Q: The target is cysteine-rich protein 1 from Nematoda: MPNCPKCNKPVYFAERKVSMGKDWHASCLRCFNEPCGKVLTPGGHSEHNGLPYCNLCYRALFGPKGYGHGGTESHTFHGGKTG

The starting antibody Fv, with heavy (HC) and light (LC) chains each numbered sequentially, is: VH: QVQLPESGPRLVKPSETLSLTCSVSGESKSIASYWWTWIRQHPGKGLEWIGNIYGVNITEYSPSLKTRLTISIDTSKNQFYLRLNSATAADTAVYYCARIGPIDEDSPLYSLVMDVWGQGTTVTVSS VL: DIVMTQSPLSLPVTPGEPASISCRSSQSLVSTDGNNLLDWYLQKPGQSPQLLIYLASIRFSGVPDRFSGSGSGTYFTLKISRVEAEDVGVYYCMQGHEIPLTFGQGTKVEIK

The two are predicted to dock like this:
């Protein structure tokens, strides 16, 4: 039984979410920006260095800095992945 | 509303392959977004889990059936499949497909449960 | 494999009276998050199974409140406070803790 990447404890079947090729406890698949901590849905979040982030925090922490809100990337935040 | 009719041959000869299709209708999201499962029920007996599929390639099989069992999915047709090789009389059962859907994805009460079931199809393995 | 054992296997009831079904697991069903990964299903005559209770005690949407589940660890109970004629069928517990997913043998509830 695989261990959760966040807490390194077993993930039992009915509690699991599958994301980034790994099994997570539903309560552990959260935005890794600590002040946020939002619970995430598989396929509806971003990833940085193997860690999950909600799309808003990902953009704020790792997105293009200094771009105005009227730029081409402003306010586009859907469950789809950017590549 | 989601419906899961099962289909396939009602009679299978011993040593042949038992093949069933679960057709998913009424689902607004891609069927790759859910776990899907096959369950069977032998005559006069209880429920037996066969296996699961998530996405296009994450499969889990009952150890007792694993060497004969393939579960696959075709997201473009909204179907998933059961293939059980080398059938014997012991495979005679009613076969159900079901969705294993998450309940309350944003809650501490999150759980994966078999929340939608097909109507079942009887397969007899006999000469 | 986790073995699920139900008792009784046959339960004749009079309408309006309570019913109680037990389910034991050969191992604890407590998850890392502290939840009991035990579900209850009802299969009415001629029908597919339907979910009643999940996480040992939570009623699924649309299930009447005369159904209640309780228990933890390895021992679980489903209660029907006042049995109605439409409650007849076979009740199954199922563990969602680990693969292979396993069901109890079933408890047949019928009008006597």
């Amino acid at each position: 039984m695989p261990n959760c990447p966040k807490c390194n404890k077993p993930v039992y079947f009915a509690e699991r979410k599958v994301s980034m090729g790994k099994d997570w406890h539903a309560s552990c698949l959260r935005c890794f920006n600590e002040p946020c901590g939002k619970v995430l849905t598989p396929g509806g979040h971003s990833e940085h260095n193997g860690l999950p982030y909600c799309n808003l925090c990902y953009r704020a922490l790792f997105g293009p800095k200094g771009y105005g809100h009227g730029g081409t990337e402003s306010h586009t935040f859907h469950g789809g992945k950017t590549g | 509303q989601v419906q899961l009719p099962e289909s396939g041959p009602r009679l299978v000869k011993p040593s042949e392959t038992l093949s069933l299709t679960c057709s998913v209708s009424g689902e607004s999201k891609s069927i790759a977004s859910y776990w899907w499962t096959w369950i069977r029920q032998h005559p006069g007996k209880g429920l037996e889990w066969i296996g699961n599929i998530y996405g296009v390639n994450i499969t889990e099989y009952s150890p007792s059936l694993k060497t004969r069992l393939t579960i696959s999915i075709d997201t473009s047709k909204n179907q998933f499949y059961l293939r059980l090789n080398s059938a014997t009389a012991a495979d005679t059962a009613v076969y159900y497909c079901a969705r294993i859907g998450p309940i309350d994805e944003d809650s501490p009460l999150y759980s994966l449960v078999m929340d939608v079931w097909g109507q079942g199809t009887t397969v007899t393995v006999s000469s | 494999d986790i073995v699920m054992t139900q008792s009784p296997l046959s339960l004749p009831v009079t309408p309006g009276e309570p019913a109680s079904i037990s389910c034991r697991s050969s191992q604890s069903l407590v998850s890392t998050d502290g939840n009991n990964l035990l579900d209850w299903y009802l299969q009415k005559p001629g029908q597919s199974p339907q979910l009643l209770i999940y996480l040992a005690s939570i009623r699924f949407s649309g299930v009447p409140d005369r159904f209640s589940g309780s228990g933890s660890g390895t021992y679980f109970t489903l209660k029907i406070s006042r049995v109605e004629a439409e409650d007849v069928g076979v009740y199954y517990c199922m563990q969602g803790h680990e693969i292979p997913l396993t069901f109890g043998q079933g408890t047949k509830v019928e009008i006597k």

A: All structures and outcomes here are a model's predictions, plausible but untested by experiment.

Q: What does LC G96R do?

A: It makes binding far less likely, by the model. LC G96 in CDR-L3 shares a backbone hydrogen bond with target A14, whereas the arginine design has no reliable placement. There may be too little room for a long side chain.

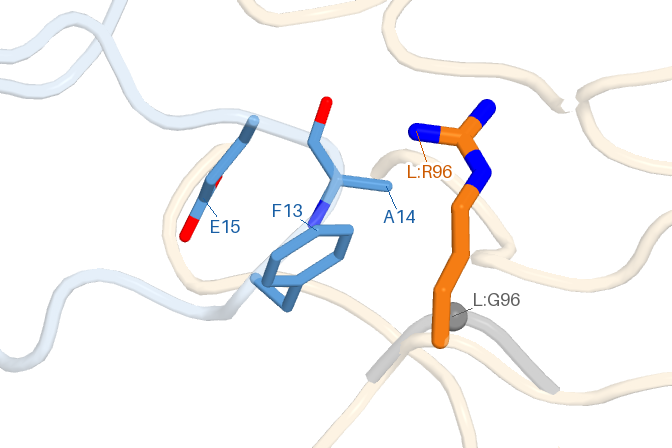
LC G96R overlaid on the earlier pose near target F13, A14 and E15, with the old residue gray, the new orange and target residues blue. Throughout, dashed lines are the polar contacts of just the one model drawn; the text follows the consensus of the predictions, so the two can differ.

Q: How about HC W35Q with LC T32L/L37F?

A: The predicted chance of binding hardly moves. In CDR-H1, HC Q35 hydrogen-bonds to target R16 where tryptophan rested against it. In CDR-L1, LC F37 reaches beyond target A14 to Y12 and E15, but LC L32 gives up hydrogen bonds to target P10 and H25. Gains and losses may cancel.

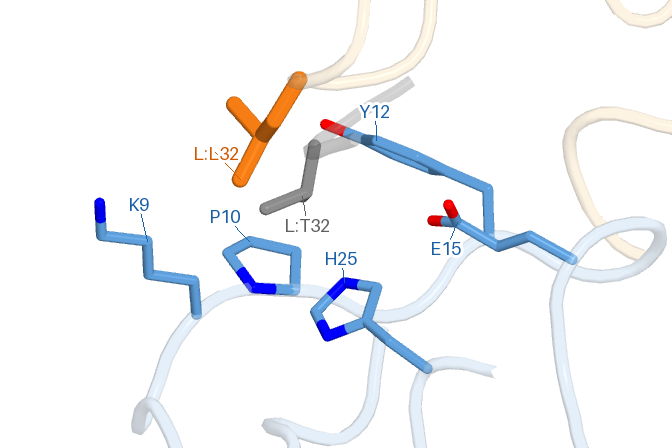
LC T32L with target K9, P10, Y12, E15 and H25.

Q: And LC G96Y/L101R?

A: This design is far less likely to bind, by the model. The original CDR-L3 residues meet target A14 and F13, and no convincing complex emerges after the change. Crowding or a charge beside the phenyl ring could be responsible.

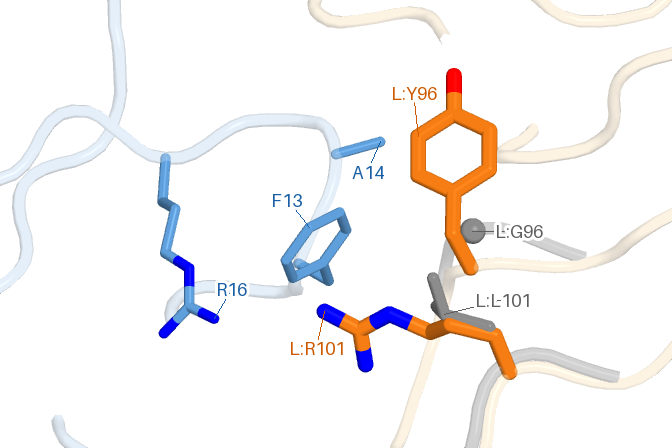
LC G96Y/L101R overlaid on the earlier pose, with target F13, A14 and R16.

Q: What comes of LC D33N/L37Y?

A: The model finds it more likely to bind, so it becomes the running best. LC N33 removes a negative charge near target E15, and LC Y37 covers both A14 and E15 where leucine met only A14. Either gain might outweigh the lost hydrogen bonds to target S27 and P10.

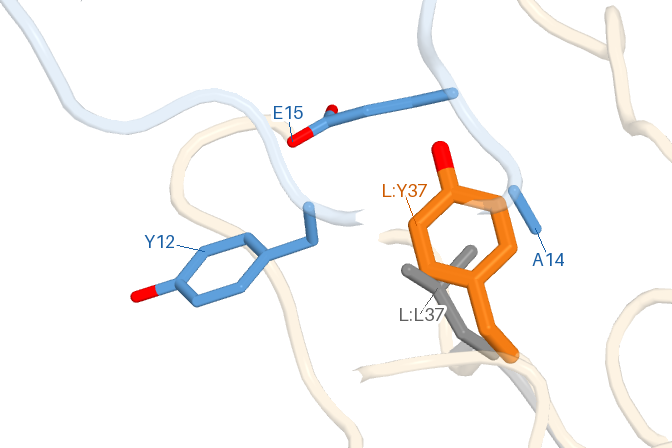
LC L37Y with target Y12, A14 and E15.

Q: From there, what does LC Y37K do?

A: Binding becomes far less likely, and the model cannot settle on a pose. Although lysine could complement target E15, it removes the ring lying over A14 and E15, suggesting that packing matters more here than charge.

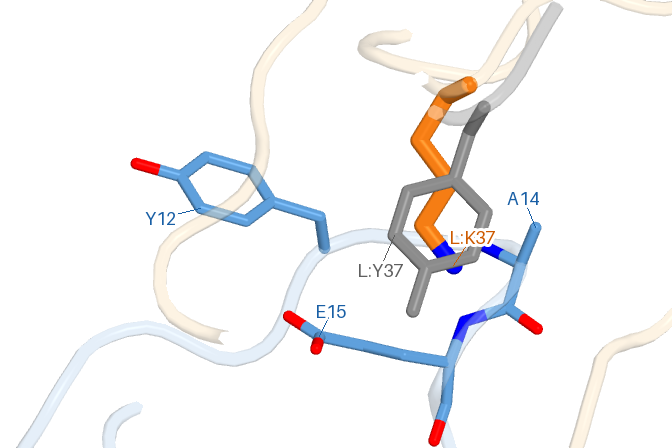
LC Y37K overlaid on the earlier pose, with target Y12, A14 and E15.

Q: How does HC S30G/Y54R/I58R fare?

A: It is predicted to be about as likely to bind as the running best. In CDR-H2, HC R54 preserves tyrosine's contact with target V18. HC R58 gains a salt bridge to target D23 but approaches the positive R16, perhaps cancelling the benefit. HC position 30 has no lasting contact either way.

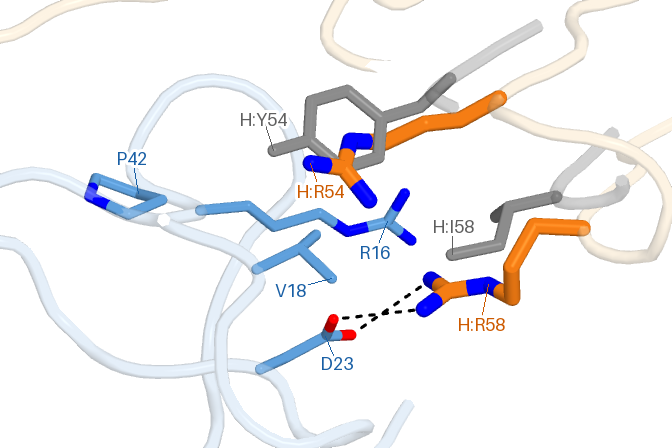
HC Y54R/I58R with target R16, V18, D23 and P42.

Q: And HC S30Y/Y54V?

A: By the model, that pair is far less likely to bind. HC Y30 stays off the target, while HC V54 loses the contact with target V18. Valine's short reach is a plausible cause, though neither substitution is tested alone.

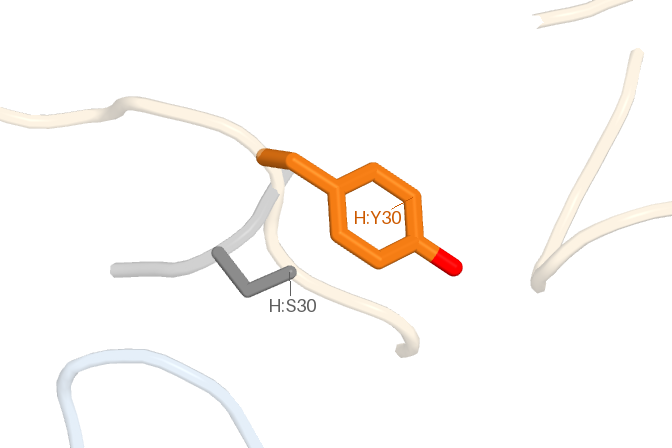
HC S30Y, with the old binder overlaid on the new pose and no target residue near enough to draw.

Q: What about HC E105Q?

A: The predicted likelihood of binding is essentially unchanged. This CDR-H3 residue stops leaning on target T41 but retains its backbone hydrogen bond to K17, which needs no side-chain charge.

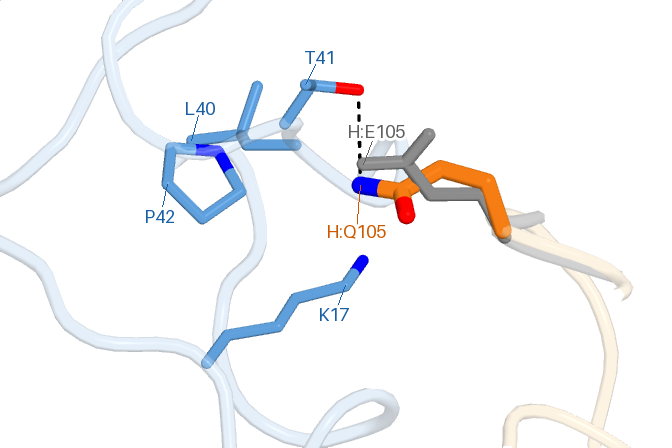
HC E105Q with target K17, L40, T41 and P42.

Q: What happens with HC E105D/L112M plus LC G96F?

A: The model rates binding far less likely, which the contacts do not explain. HC D105 adds a salt bridge to target K17, HC M112 preserves leucine's contacts with target F13 and A14, and LC F96 also touches both. Bulk at LC position 96 is again a suspect.

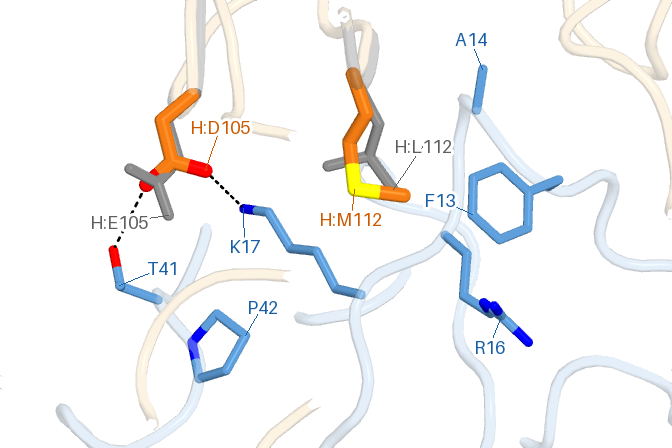
HC E105D/L112M with target F13, A14, R16, K17, T41 and P42.

Q: How does HC Y110R compare?

A: It is less likely to bind, by the model. This CDR-H3 tyrosine spreads across target E15, R16, K17 and A26. Arginine keeps the hydrogen bond to the R16 backbone but lies only against K17, whose positive charge probably repels it. HC E105 also loses its bond to that lysine.

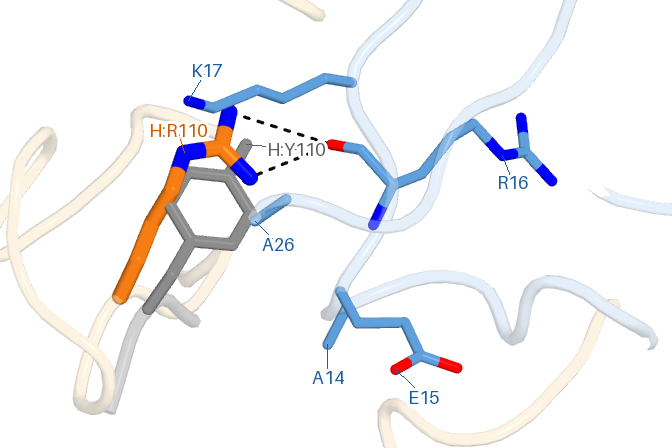
HC Y110R with target A14, E15, R16, K17 and A26.

Q: And HC S30V/I58L/E60D?

A: The model sees little difference, so the running best stands. In CDR-H2, HC L58 sits more firmly against target V18, and HC D60 preserves the salt bridge to target R16. HC V30 adds no stable contact.

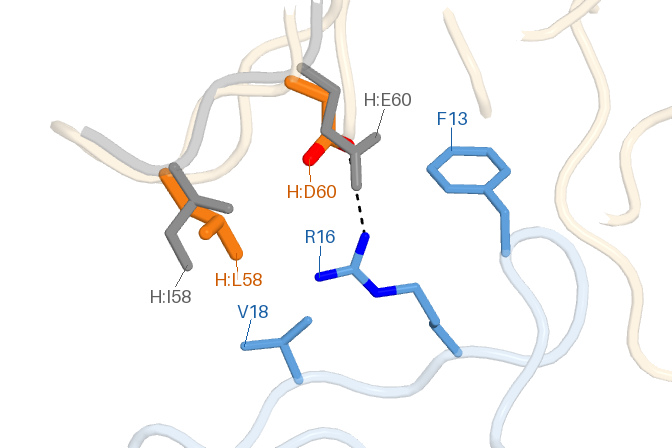
HC I58L/E60D with target F13, R16 and V18.

Q: What does HC I58Y do?

A: It raises the predicted likelihood of binding and is carried forward. Isoleucine only grazed target V18, whereas tyrosine rests against V18 and D23 and hydrogen-bonds to R16 and D23. A neutral hydroxyl can both donate and accept, which may suit these opposite charges better than arginine or leucine does.

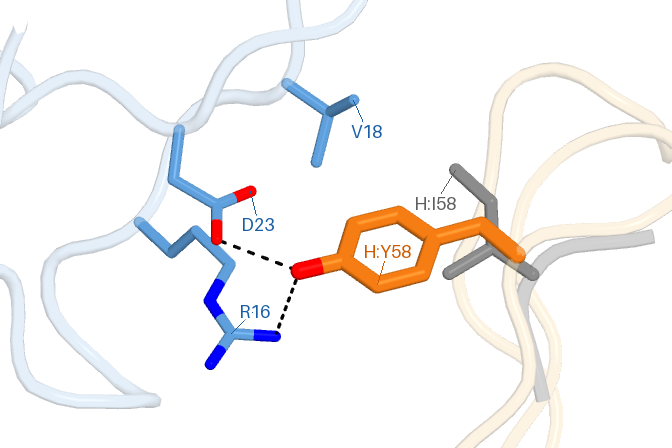
HC I58Y with target R16, V18 and D23.

Q: What about HC E60P with LC T32K?

A: Binding is less likely, by the model. HC P60 forfeits the salt bridge to target R16 and may strain the backbone. LC K32 replaces a few light contacts with a positive charge near target K9. Either could contribute.

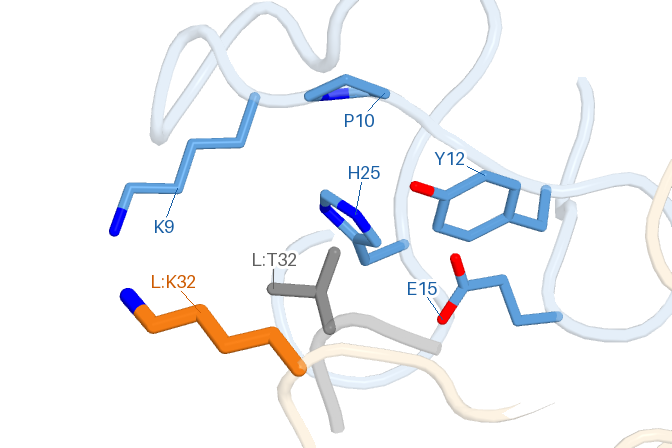
LC T32K with target K9, P10, Y12, E15 and H25.

Q: And HC L112S?

A: This design is predicted to be far less likely to bind and has no dependable pose. The CDR-H3 leucine nestles against target F13, A14 and R16 while its backbone bonds to A14. Small, polar serine probably cannot fill that space.

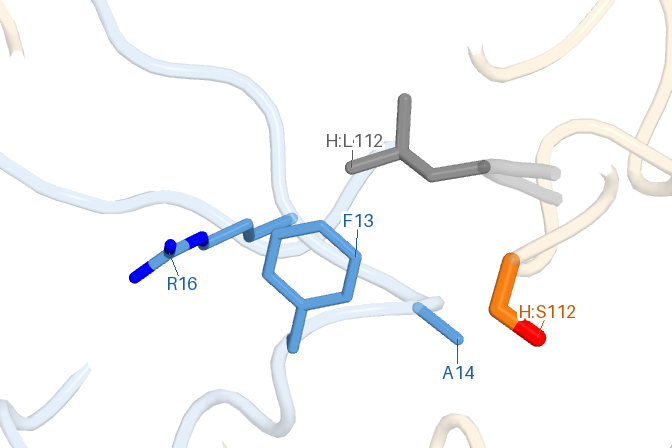
HC L112S with target F13, A14 and R16.

Q: How does HC E60Q with LC G96S/H97F turn out?

A: It is more likely to bind, by the model, and becomes the running best. HC Q60 trades the salt bridge to target R16 for contact with F13. LC S96 keeps the backbone bond to target A14, so a small side chain seems to fit. LC F97, like histidine, lies against target Y12 and bonds to the F13 backbone, while LC N33 gains a hydrogen bond to target E15. No single substitution can be credited.

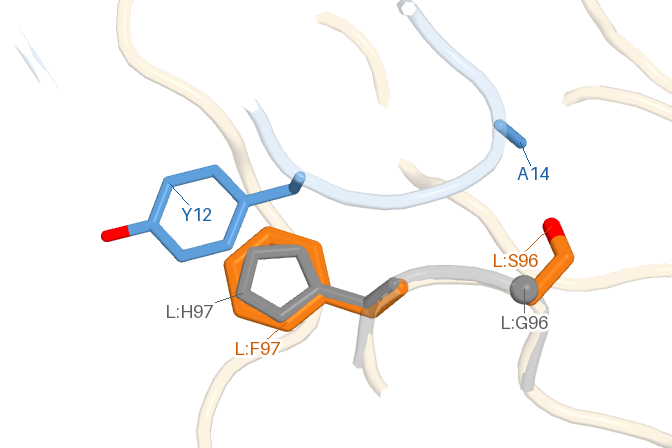
LC G96S/H97F with target Y12 and A14.

Q: What about HC L112I with LC F97Y/I99W?

A: The modelled chance of binding falls sharply, and no trustworthy complex remains. All three original residues touch target F13. Isoleucine's earlier branching or the larger aromatics might disturb that fit, but their effects cannot be separated.

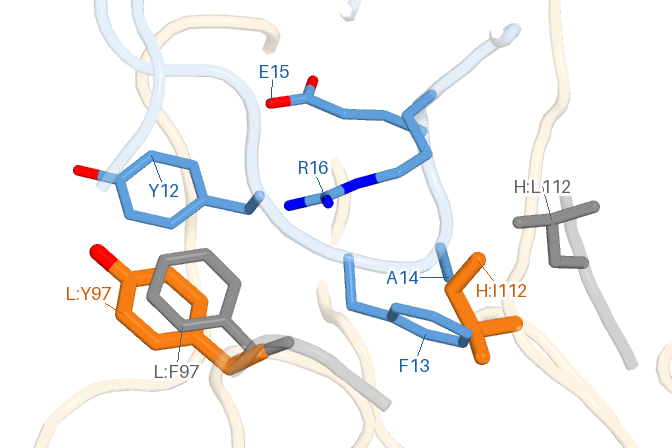
HC L112I and LC F97Y overlaid on the earlier pose, with target Y12 through R16.

Q: And HC Y110F?

A: It leaves the design less likely to bind, by the model. The ring still spans target E15, R16, K17 and A26, but the hydrogen bond to the R16 backbone disappears, suggesting that the hydroxyl matters too.

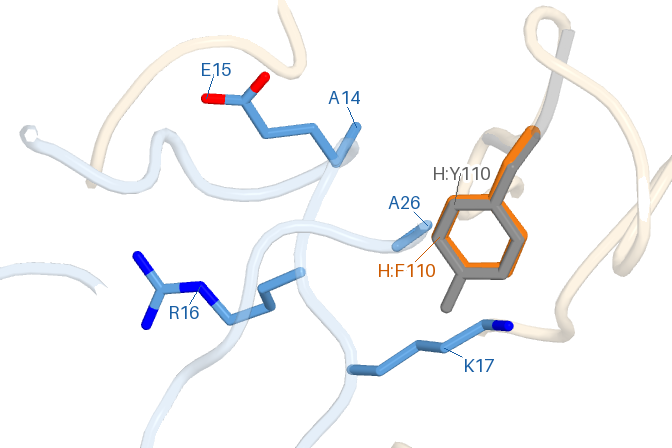
HC Y110F with target A14, E15, R16, K17 and A26.

Q: Which design is best overall?

A: The one carrying HC I58Y/E60Q and LC D33N/L37Y/G96S/H97F, which the model places confidently and finds far more likely to bind than the start: VH: QVQLPESGPRLVKPSETLSLTCSVSGESKSIASYWWTWIRQHPGKGLEWIGNIYGVNYTQYSPSLKTRLTISIDTSKNQFYLRLNSATAADTAVYYCARIGPIDEDSPLYSLVMDVWGQGTTVTVSS VL: DIVMTQSPLSLPVTPGEPASISCRSSQSLVSTNGNNYLDWYLQKPGQSPQLLIYLASIRFSGVPDRFSGSGSGTYFTLKISRVEAEDVGVYYCMQSFEIPLTFGQGTKVEIK

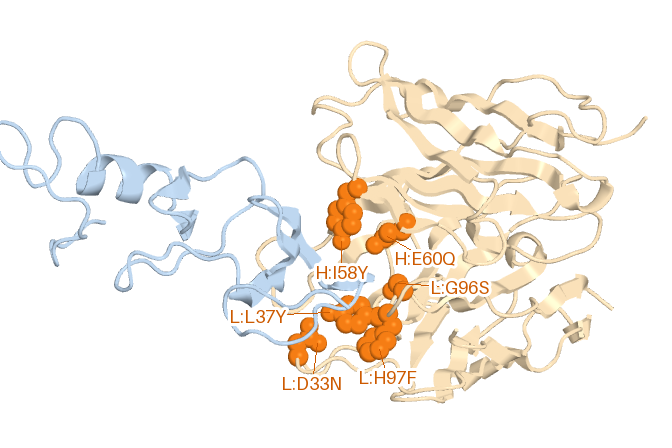
The final complex, with the target pale blue, the binder pale orange and changed side chains as orange spheres.

Q: What does this target want from a binder?

A: The predictions favor a close fit along target Y12 to V18, with backbone hydrogen bonds to F13 and A14 and hydrophobic side chains, notably HC L112, around F13. They favor tyrosine at HC 110 and 58, where it both packs and hydrogen-bonds, a ring at LC 37, and enough reach at HC 54 to meet target V18. Neutral amides at LC 33 and HC 60 and phenylalanine at LC 97 are supported only in combination.

They disfavor bulk at LC 96, where glycine or serine fits, as well as serine at HC 112 and positive side chains at LC 37 or HC 110. Shape and neutral hydrogen bonds appear to count for more than added salt bridges.